Biochemist: The target is an NlpC/P60 domain-containing protein from Eubacteriales, possibly just one domain of it, and the binder is a 74-residue minibinder.

Target sequence: MAYVTWVTPATWDGKYPLPDLPAGKIWTGPYQNSEGTGYSCIGFARMVLDATYGRGSSLSKVSFSEVSPQDAFKNIKKGARVTFSRGGDQQHGLIVASKSSSGIKAYDCNVKDDNTISYYDLSWARMKEKYTGIIGGYNPSAR

Starting binder: MSEEEKQALLEQIRRLMAEIREKGSRPLTRAEKEFYKAKYFASAREIAALTDDPEVLEALREMFRLVNKHFPVQ

Here is the predicted structure of the unmutated complex.
């Protein structure tokens, strides 16, 4: 079972990971929505946001050479879908499961390059090491 | 799952990985990369649906690393 099949966000208990998508489980896609067909990290993050809060306001592009990750995340809320650049046209998408003064709890797929779901702490310092900036995403819709 | 069934799945994964390496041995168009990514992800999902055996699942992770290496699309 590689994709979410459960009920609308109104029945979601607000907890990550999603019940059928625990850390360690393999997930590849496809997931299709109005943005297209997504695989791996992009598809997973699209699917999770759509199944939970839905897309709210779009995120601004930010370079981590100009703005610290912590400052860039000032207006990014729990449940947001964030798409990072890695440089060289490489991207990574994830879900912000929670946010703290030291970083985020990330929920994503394929961060290990093996299409497994991960649920892990990502400090601001580590975020800056891995990514060059934010290139897209959405805050959650109001619930 | 029997040991015989487990070894058959591992052999299937090894054959798929050899095929992935062959397809990735030459330059590919974006359309070809998308096609092979979808194809091999589908094959892997079929195997993953059959078992929770940790050795088979680890072999699948190795296969996914090859798919991501040879057919990098988003």
């Amino acid at each position: 079972m590689a994709y979410v099949t459960w009920v609308t966000p109104a029945t979601w208990d607000g907890k990550y990971p999603l019940p059928d998508l625990p850390a360690g489980k393999i997930w590849t896609g496809p997931y299709q929505n109005s943005e297209g067909t997504g695989y791996s990290c992009i598809g997973f993050a699209r699917m999770v946001l759509d199944a939970t809060y839905g897309r709210g306001s779009s995120l601004s592009k930010v370079s981590f050479s100009e703005v610290s990750p912590q400052d860039a995340f000032k207006n990014i809320k729990k449940g947001a879908r964030v798409t990072f650049s890695r440089g060289g046209d490489q991207q990574h998408g994830l879900i912000v499961a929670s946010k703290s003064s030291s970083g985020i709890k990330a929920y994503d797929c394929n961060v290990k390059d093996d299409n497994t779901i991960s649920y892990y702490d990502l400090s601001w310092a580590r975020m800056k090491e891995k990514y060059t900036g934010i290139i897209g995403g959405y805050n959650p819709s109001a619930r | 799952m029997s040991e015989e069934e487990k070894q058959a799945l591992l052999e299937q994964i090894r054959r798929l990985m050899a095929e992935i390496r062959e397809k990735g041995s030459r330059p590919l168009t974006r359309a070809e990369k998308e096609f092979y990514k979808a194809k091999y992800f589908a094959s892997a999902r079929e195997i993953a649906a059959l078992t929770d055996d940790p050795e088979v699942l680890e072999a699948l992770r190795e296969m996914f690393r090859l798919v991501n290496k040879h057919f990098p699309v988003q």

What does the site look like?

Structural biologist: It is mostly loops, including target residues 26–30, 38–40 and 112–116, which the binder faces with its second and third helices and its tail. Every structure and every effect on binding here comes from computation, not experiment.

Biochemist: Binder Asn68, in helix 3, hydrogen-bonds to target Asn110, Asn115 and the backbone of Asp113. Would N68T be preferred over the starting design?

Structural biologist: No, the start is predicted to bind far better. The variant has no reliable docked structure. Threonine is shorter and branched, and probably cannot reach the three partners that the asparagine amide links.

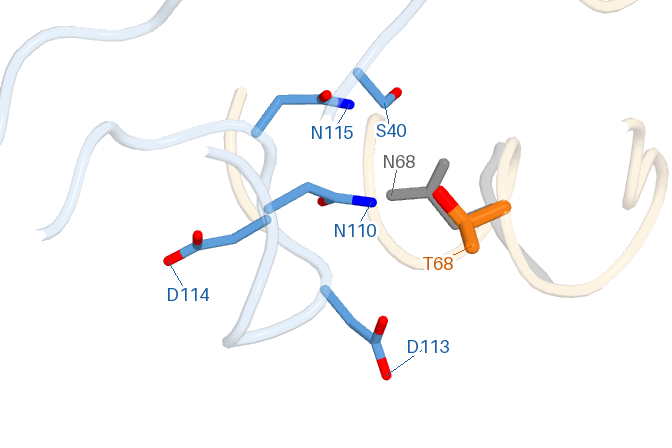
N68T near target Asn110, Asp113 and Asn115, with the old side chain gray, the new one orange and target residues blue. Throughout, dashed lines are the polar contacts of just the one model drawn; the text counts only contacts that most of the models share.

Biochemist: Binder Phe41, in helix 2, rests against target Thr28, Tyr39 and Asn115, while Leu57, in helix 3, grazes target Ile26. Is F41V+L57K an improvement?

Structural biologist: No, it's a large predicted step backward, with no dependable binding geometry. Valine may leave a gap, or lysine may put a charge in greasy surroundings; the pair doesn't tell us which.

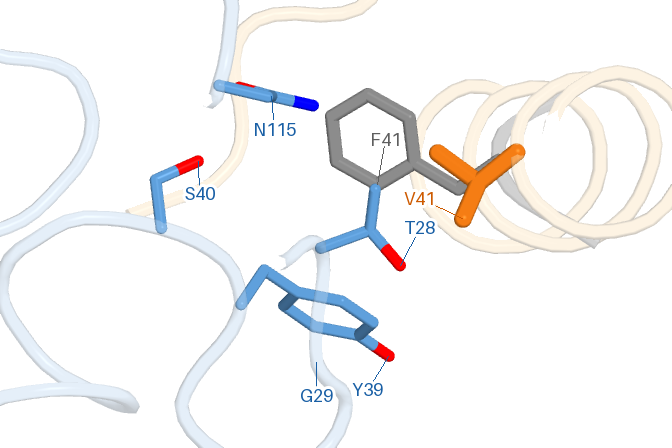
F41V with target Thr28, Tyr39 and Asn115.

Biochemist: F41L+R61H changes that same ring, plus binder Arg61, which lies in helix 3 against target Asp114 and Thr116. Does it strengthen binding?

Structural biologist: No, computed binding gets much weaker, and again the binder cannot be placed with confidence. Leucine may fit poorly, or histidine may lack arginine's reach and charge beside the aspartate.

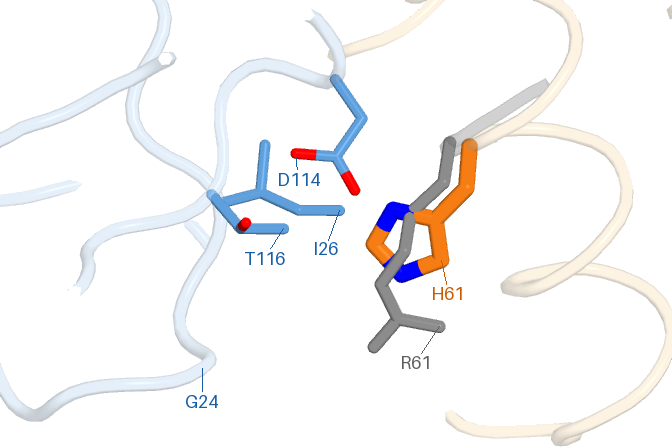
R61H with target Ile26, Asp114 and Thr116.

Biochemist: Binder Phe35, in helix 2, has no stable target contact, and Phe64, in helix 3, touches target Ile26, Thr28, Asp114 and Asn115. Does F35A+F64V hold the target more firmly?

Structural biologist: Yes, far more firmly in the prediction, making this the best design so far. Ala35 remains uninvolved, and Val64 touches only Asp114 and Asn115. Binder Ala38 now meets target Tyr39, and Arg45 and Arg61 gain hydrogen bonds to the target backbone at Thr28 and Gly24, respectively, though binder Gln74 leaves target Ile42. Shedding bulk may let the helices settle better, but neither substitution can be credited alone.

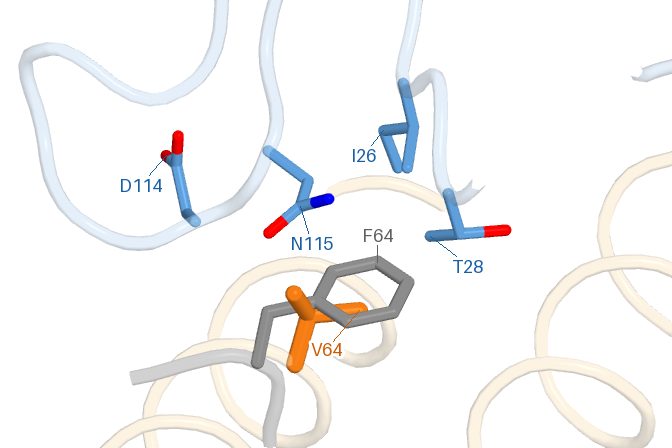
F64V with target Ile26, Thr28, Asp114 and Asn115.

Biochemist: In helix 2, binder Arg45 hydrogen-bonds to target Thr28 and to the backbone of Thr28 and Gly29, whereas Ala49 makes no lasting contact. With R45A+A49E, does the binder become less sticky?

Structural biologist: Yes, it's predicted to be less sticky. Both new residues brush target Met1, and Ala45 only skims Thr28. A new backbone hydrogen bond from binder Phe41 to Thr28 probably cannot replace arginine's bonds, although the glutamate could also be costly.

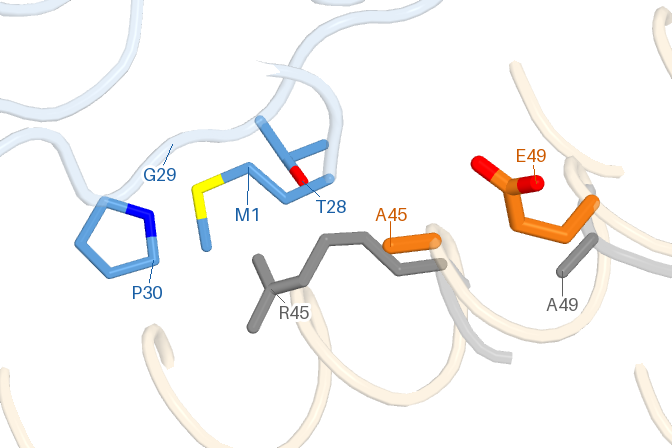
R45A+A49E with target Met1, Thr28 and Gly29.

Biochemist: Binder Phe41 still sits against target Thr28, Tyr39 and Asn115. Is F41M a gain or a loss?

Structural biologist: Seemingly a gain in modelled binding, so we carry it forward. Met41 keeps Thr28 and Asn115. Binder Glu34 and Lys37 take over Tyr39 from Met41 and Ala38, and Lys37 hydrogen-bonds to target Ser40, while the newly acquired bonds from Arg45 and Arg61 disappear. A flexible, unbranched side chain may fit between these loops better than a rigid ring.

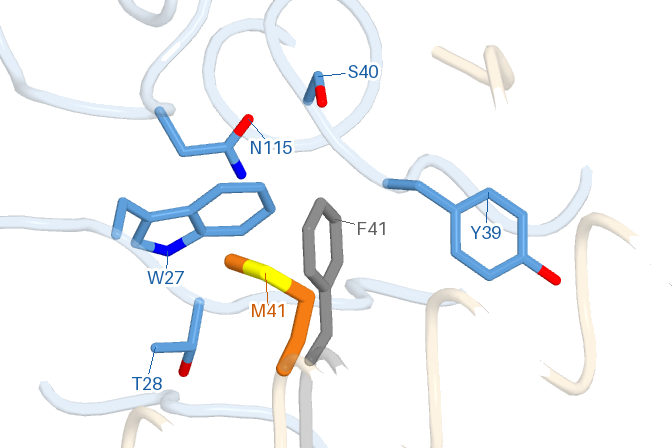
F41M with target Thr28, Tyr39, Ser40 and Asn115.

Biochemist: Binder Glu34, in helix 2, now leans on target Tyr39. Would E34Q be preferred over the best design so far?

Structural biologist: No, the glutamate version is expected to bind better. Gln34 has no steady contact, and although binder Ala38 regains Tyr39, Arg45 loses its hydrogen bond to target Thr28 and Arg61 leaves target Thr116. The two side chains are similar in size, so the charge may matter, perhaps by positioning binder Lys37 one turn away.

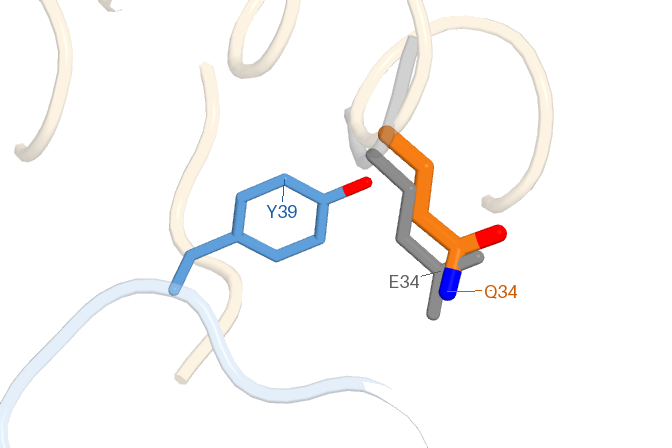
E34Q with target Tyr39.

Biochemist: Binder Ser2, in the N-terminal loop, makes no regular contact with the target. Is S2T an improvement?

Structural biologist: No, it's predicted to be on par, so serine stays. Thr2 is also away from the interface, where an extra methyl presumably matters little.

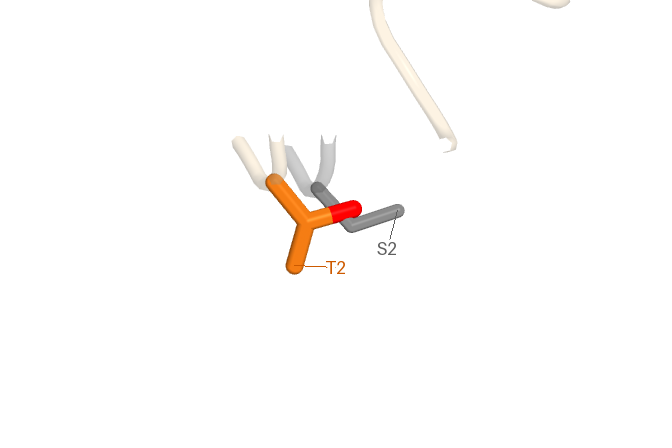
S2T, with no target residue close enough to draw.

Biochemist: Binder Arg45 now lies against target Tyr3 and Thr28, hydrogen-bonding to the latter, and Leu60, in helix 3, just reaches target Ile26. Does R45M+L60F strengthen binding?

Structural biologist: No, predicted binding gets much weaker. Met45 keeps the packing without the hydrogen bond, and Phe60 touches target Ala2, Tyr3 and Ile26. However, binder Met41 loses target Asn115, and Arg61 loses Asp114 and Thr116. The ring may wedge the binder off that loop, the missing bond may loosen it, or both.

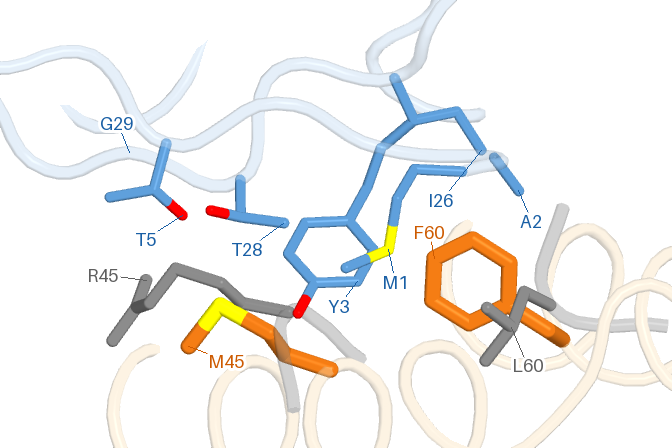
R45M+L60F with target Ala2, Tyr3, Ile26 and Thr28.

Biochemist: E34I+Q74T changes the glutamate on target Tyr39 and the binder's C-terminal residue. Gln74 makes backbone-to-backbone hydrogen bonds with target Tyr39, Ser40, Ile42 and Gly43, packs against Ile42, and bonds to the Gln91 backbone. Is the target held more firmly?

Structural biologist: No, less firmly by the calculation. Ile34 still touches Tyr39, but Thr74 loses the bonds to Gly43 and Gln91. Threonine may be too short to anchor the tail fully, though losing the charge at 34 could contribute.

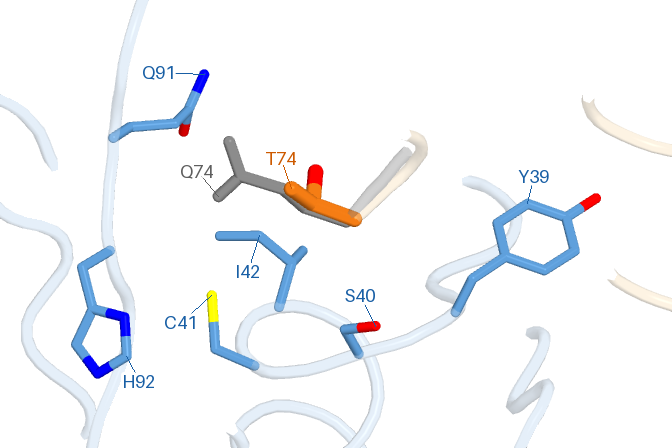
Q74T with target Tyr39, Ser40, Ile42 and Gln91.

Biochemist: Binder Ala38, in helix 2, currently has no steady contact, and Val64 touches target Asp114 and Asn115. Does A38T+V64I make the binder less sticky?

Structural biologist: No, it's predicted to be stickier, and becomes the best design so far. Thr38 grazes target Tyr39, while Ile64 keeps both contacts and adds target Ile26. One extra carbon plausibly reaches that hydrophobic neighbor without phenylalanine's bulk, but the threonine may share the credit.

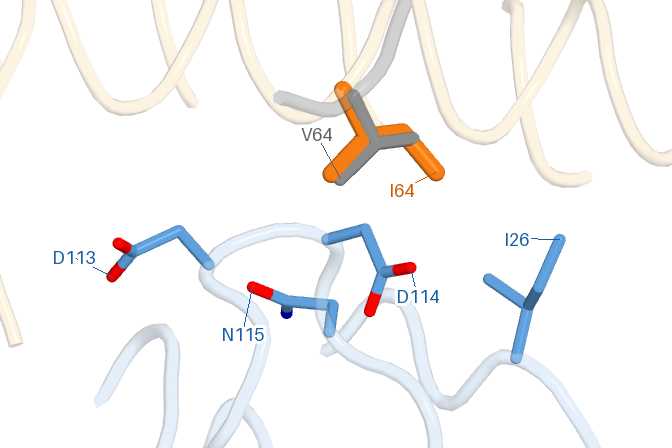
V64I with target Ile26, Asp114 and Asn115.

Biochemist: Binder Arg61 lies along target Ile26, Asp114 and Thr116, and Val73, in the tail, rests on target Tyr39. Is R61K+V73I a gain or a loss?

Structural biologist: Seemingly neither; the prediction is a wash, and we don't keep it. Lys61 and Ile73 touch the same partners as before. Each preserves its predecessor's character, long and positive or branched and hydrophobic, which is probably enough.

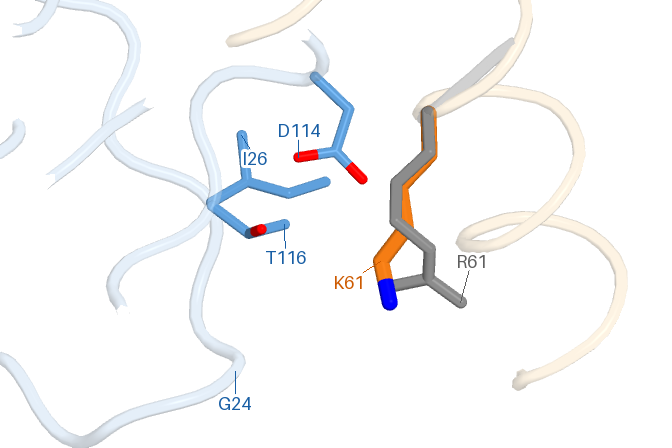
R61K with target Ile26, Asp114 and Thr116.

Biochemist: Binder Arg45 hydrogen-bonds to target Thr28 and the Gly29 backbone, and Asn68 to target Asn110, Asn115 and the Asp113 backbone. Would R45N+N68D be preferred?

Structural biologist: No, the best design so far is predicted to bind far better, and the variant gives no trustworthy complex. Asparagine lacks arginine's reach, while aspartate cannot donate hydrogen bonds and brings negative charge near target Asp113 and Asp114. Either could explain it.

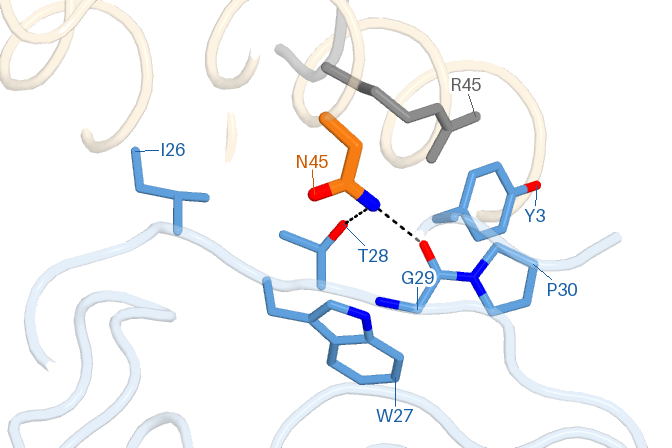
R45N with target Thr28 and Gly29.

Biochemist: Binder Val73 remains against target Tyr39. Is V73A an improvement?

Structural biologist: No, it's a step backward in computed binding. Ala73 still touches Tyr39, so no partner is lost to explain it. A lone methyl probably covers less of the ring than valine or isoleucine does.

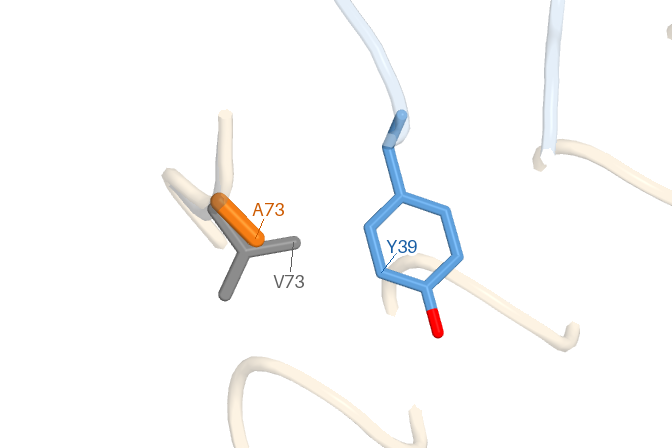
V73A with target Tyr39.

Biochemist: Binder Met41 contacts target Thr28 and Asn115. Arg65, in helix 3, lies against target Asp113 and Asp114, forming a salt bridge with the latter. Does M41N+R65Y strengthen binding?

Structural biologist: No, modelled binding gets much weaker. Asn41 keeps only Thr28, and Tyr65 only Asp113. Binder Lys37 and Gln74 lose their hydrogen bonds to target Ser40, and Arg45 stops packing against Thr28. Losing the salt bridge and shortening residue 41 are both plausible causes.

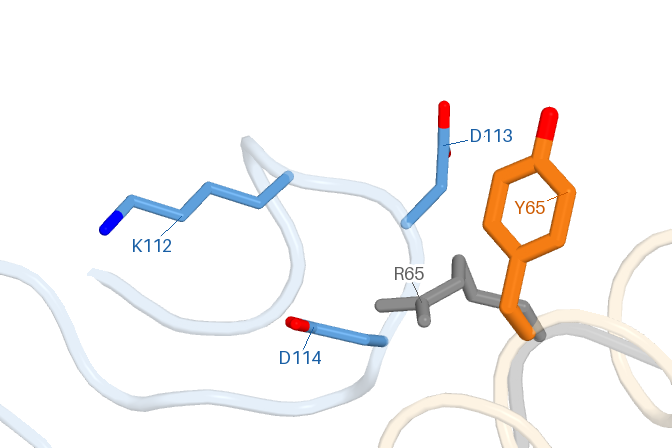
R65Y with target Lys112, Asp113 and Asp114.

Biochemist: Binder Ile64 touches target Ile26, Asp114 and Asn115. Does I64Q leave the target bound more firmly?

Structural biologist: No, much less firmly in the prediction. Gln64 gains a hydrogen bond to Asn115, and binder Asn68 gains one to target Asp113. But the Ile26 contact goes, binder Met41 leaves Asn115, and Gln74 loses backbone bonds to target Ser40 and Ile42. Despite its polar neighbors, this spot appears to need nonpolar packing more than another hydrogen bond.

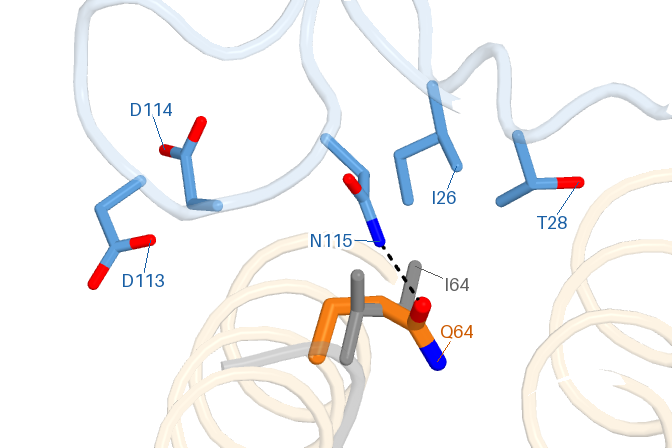
I64Q with target Ile26, Asp113, Asp114 and Asn115.

Biochemist: Binder Lys37, in helix 2, lies on target Tyr39 and hydrogen-bonds to Ser40, while Arg45 bonds to target Thr28 and Gly29. With K37Q+R45K, does the binder become less sticky?

Structural biologist: Yes, it's predicted to be far less sticky. Gln37 only skims Tyr39, and Lys45 touches target Tyr3 instead of its former partners. Binder Arg61 and Gln74 gain bonds to the target backbone at Gly24 and Asp89, but binder Glu34, Met41 and Arg61 lose Tyr39, Asn115 and Thr116, respectively. Charge alone may not replace arginine's forked hydrogen-bonding group, though the loss of Lys37 clouds that reading.

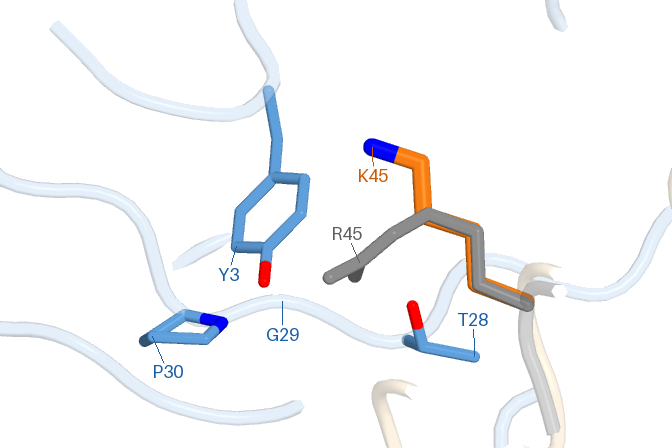
R45K with target Tyr3, Thr28 and Gly29.

Biochemist: Which design is best overall?

Structural biologist: The one carrying F35A+A38T+F41M+F64I. It is predicted to bind far better than the start, with a confidently modelled interface.

Its sequence: MSEEEKQALLEQIRRLMAEIREKGSRPLTRAEKEAYKTKYMASAREIAALTDDPEVLEALREMIRLVNKHFPVQ

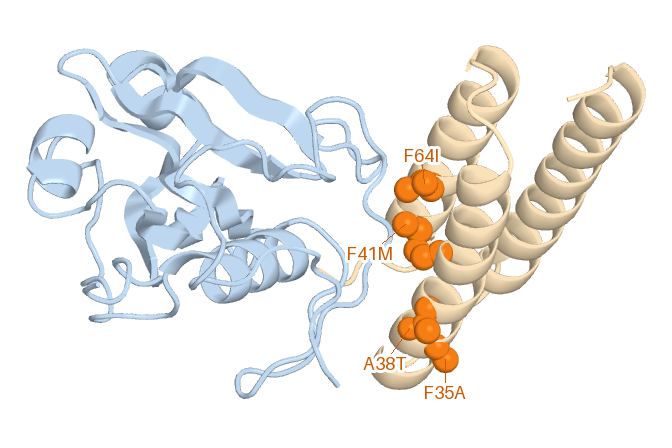
The final complex, with the target pale blue, the binder pale orange and the side chains that differ from the start as orange spheres.

Biochemist: So what does this target want from a binder?

Structural biologist: The predictions favor moderately sized nonpolar side chains at the center: binder Met41 against target Thr28 and Asn115, and Ile64 against target Ile26, Asp114 and Asn115. Around them, they favor binder Asn68 bonding to target Asn110, Asp113 and Asn115, Arg45 bonding to Thr28 and Gly29, Arg65 pairing with Asp114, and arginine or lysine at 61. Target Tyr39 is best covered by binder Glu34, Lys37 and valine or isoleucine at 73, with Gln74 anchoring the tail to the target backbone.

They disfavor threonine at 68, glutamine at 34 or 64, and alanine at 73. Every design that replaces Arg45 also fares worse, though always with a second substitution, and the case for Lys37, Arg65 and Gln74 likewise rests on paired changes. Avoid adding bulk or hydrogen bonds for their own sake, since in these models a local gain can come with losses across the interface.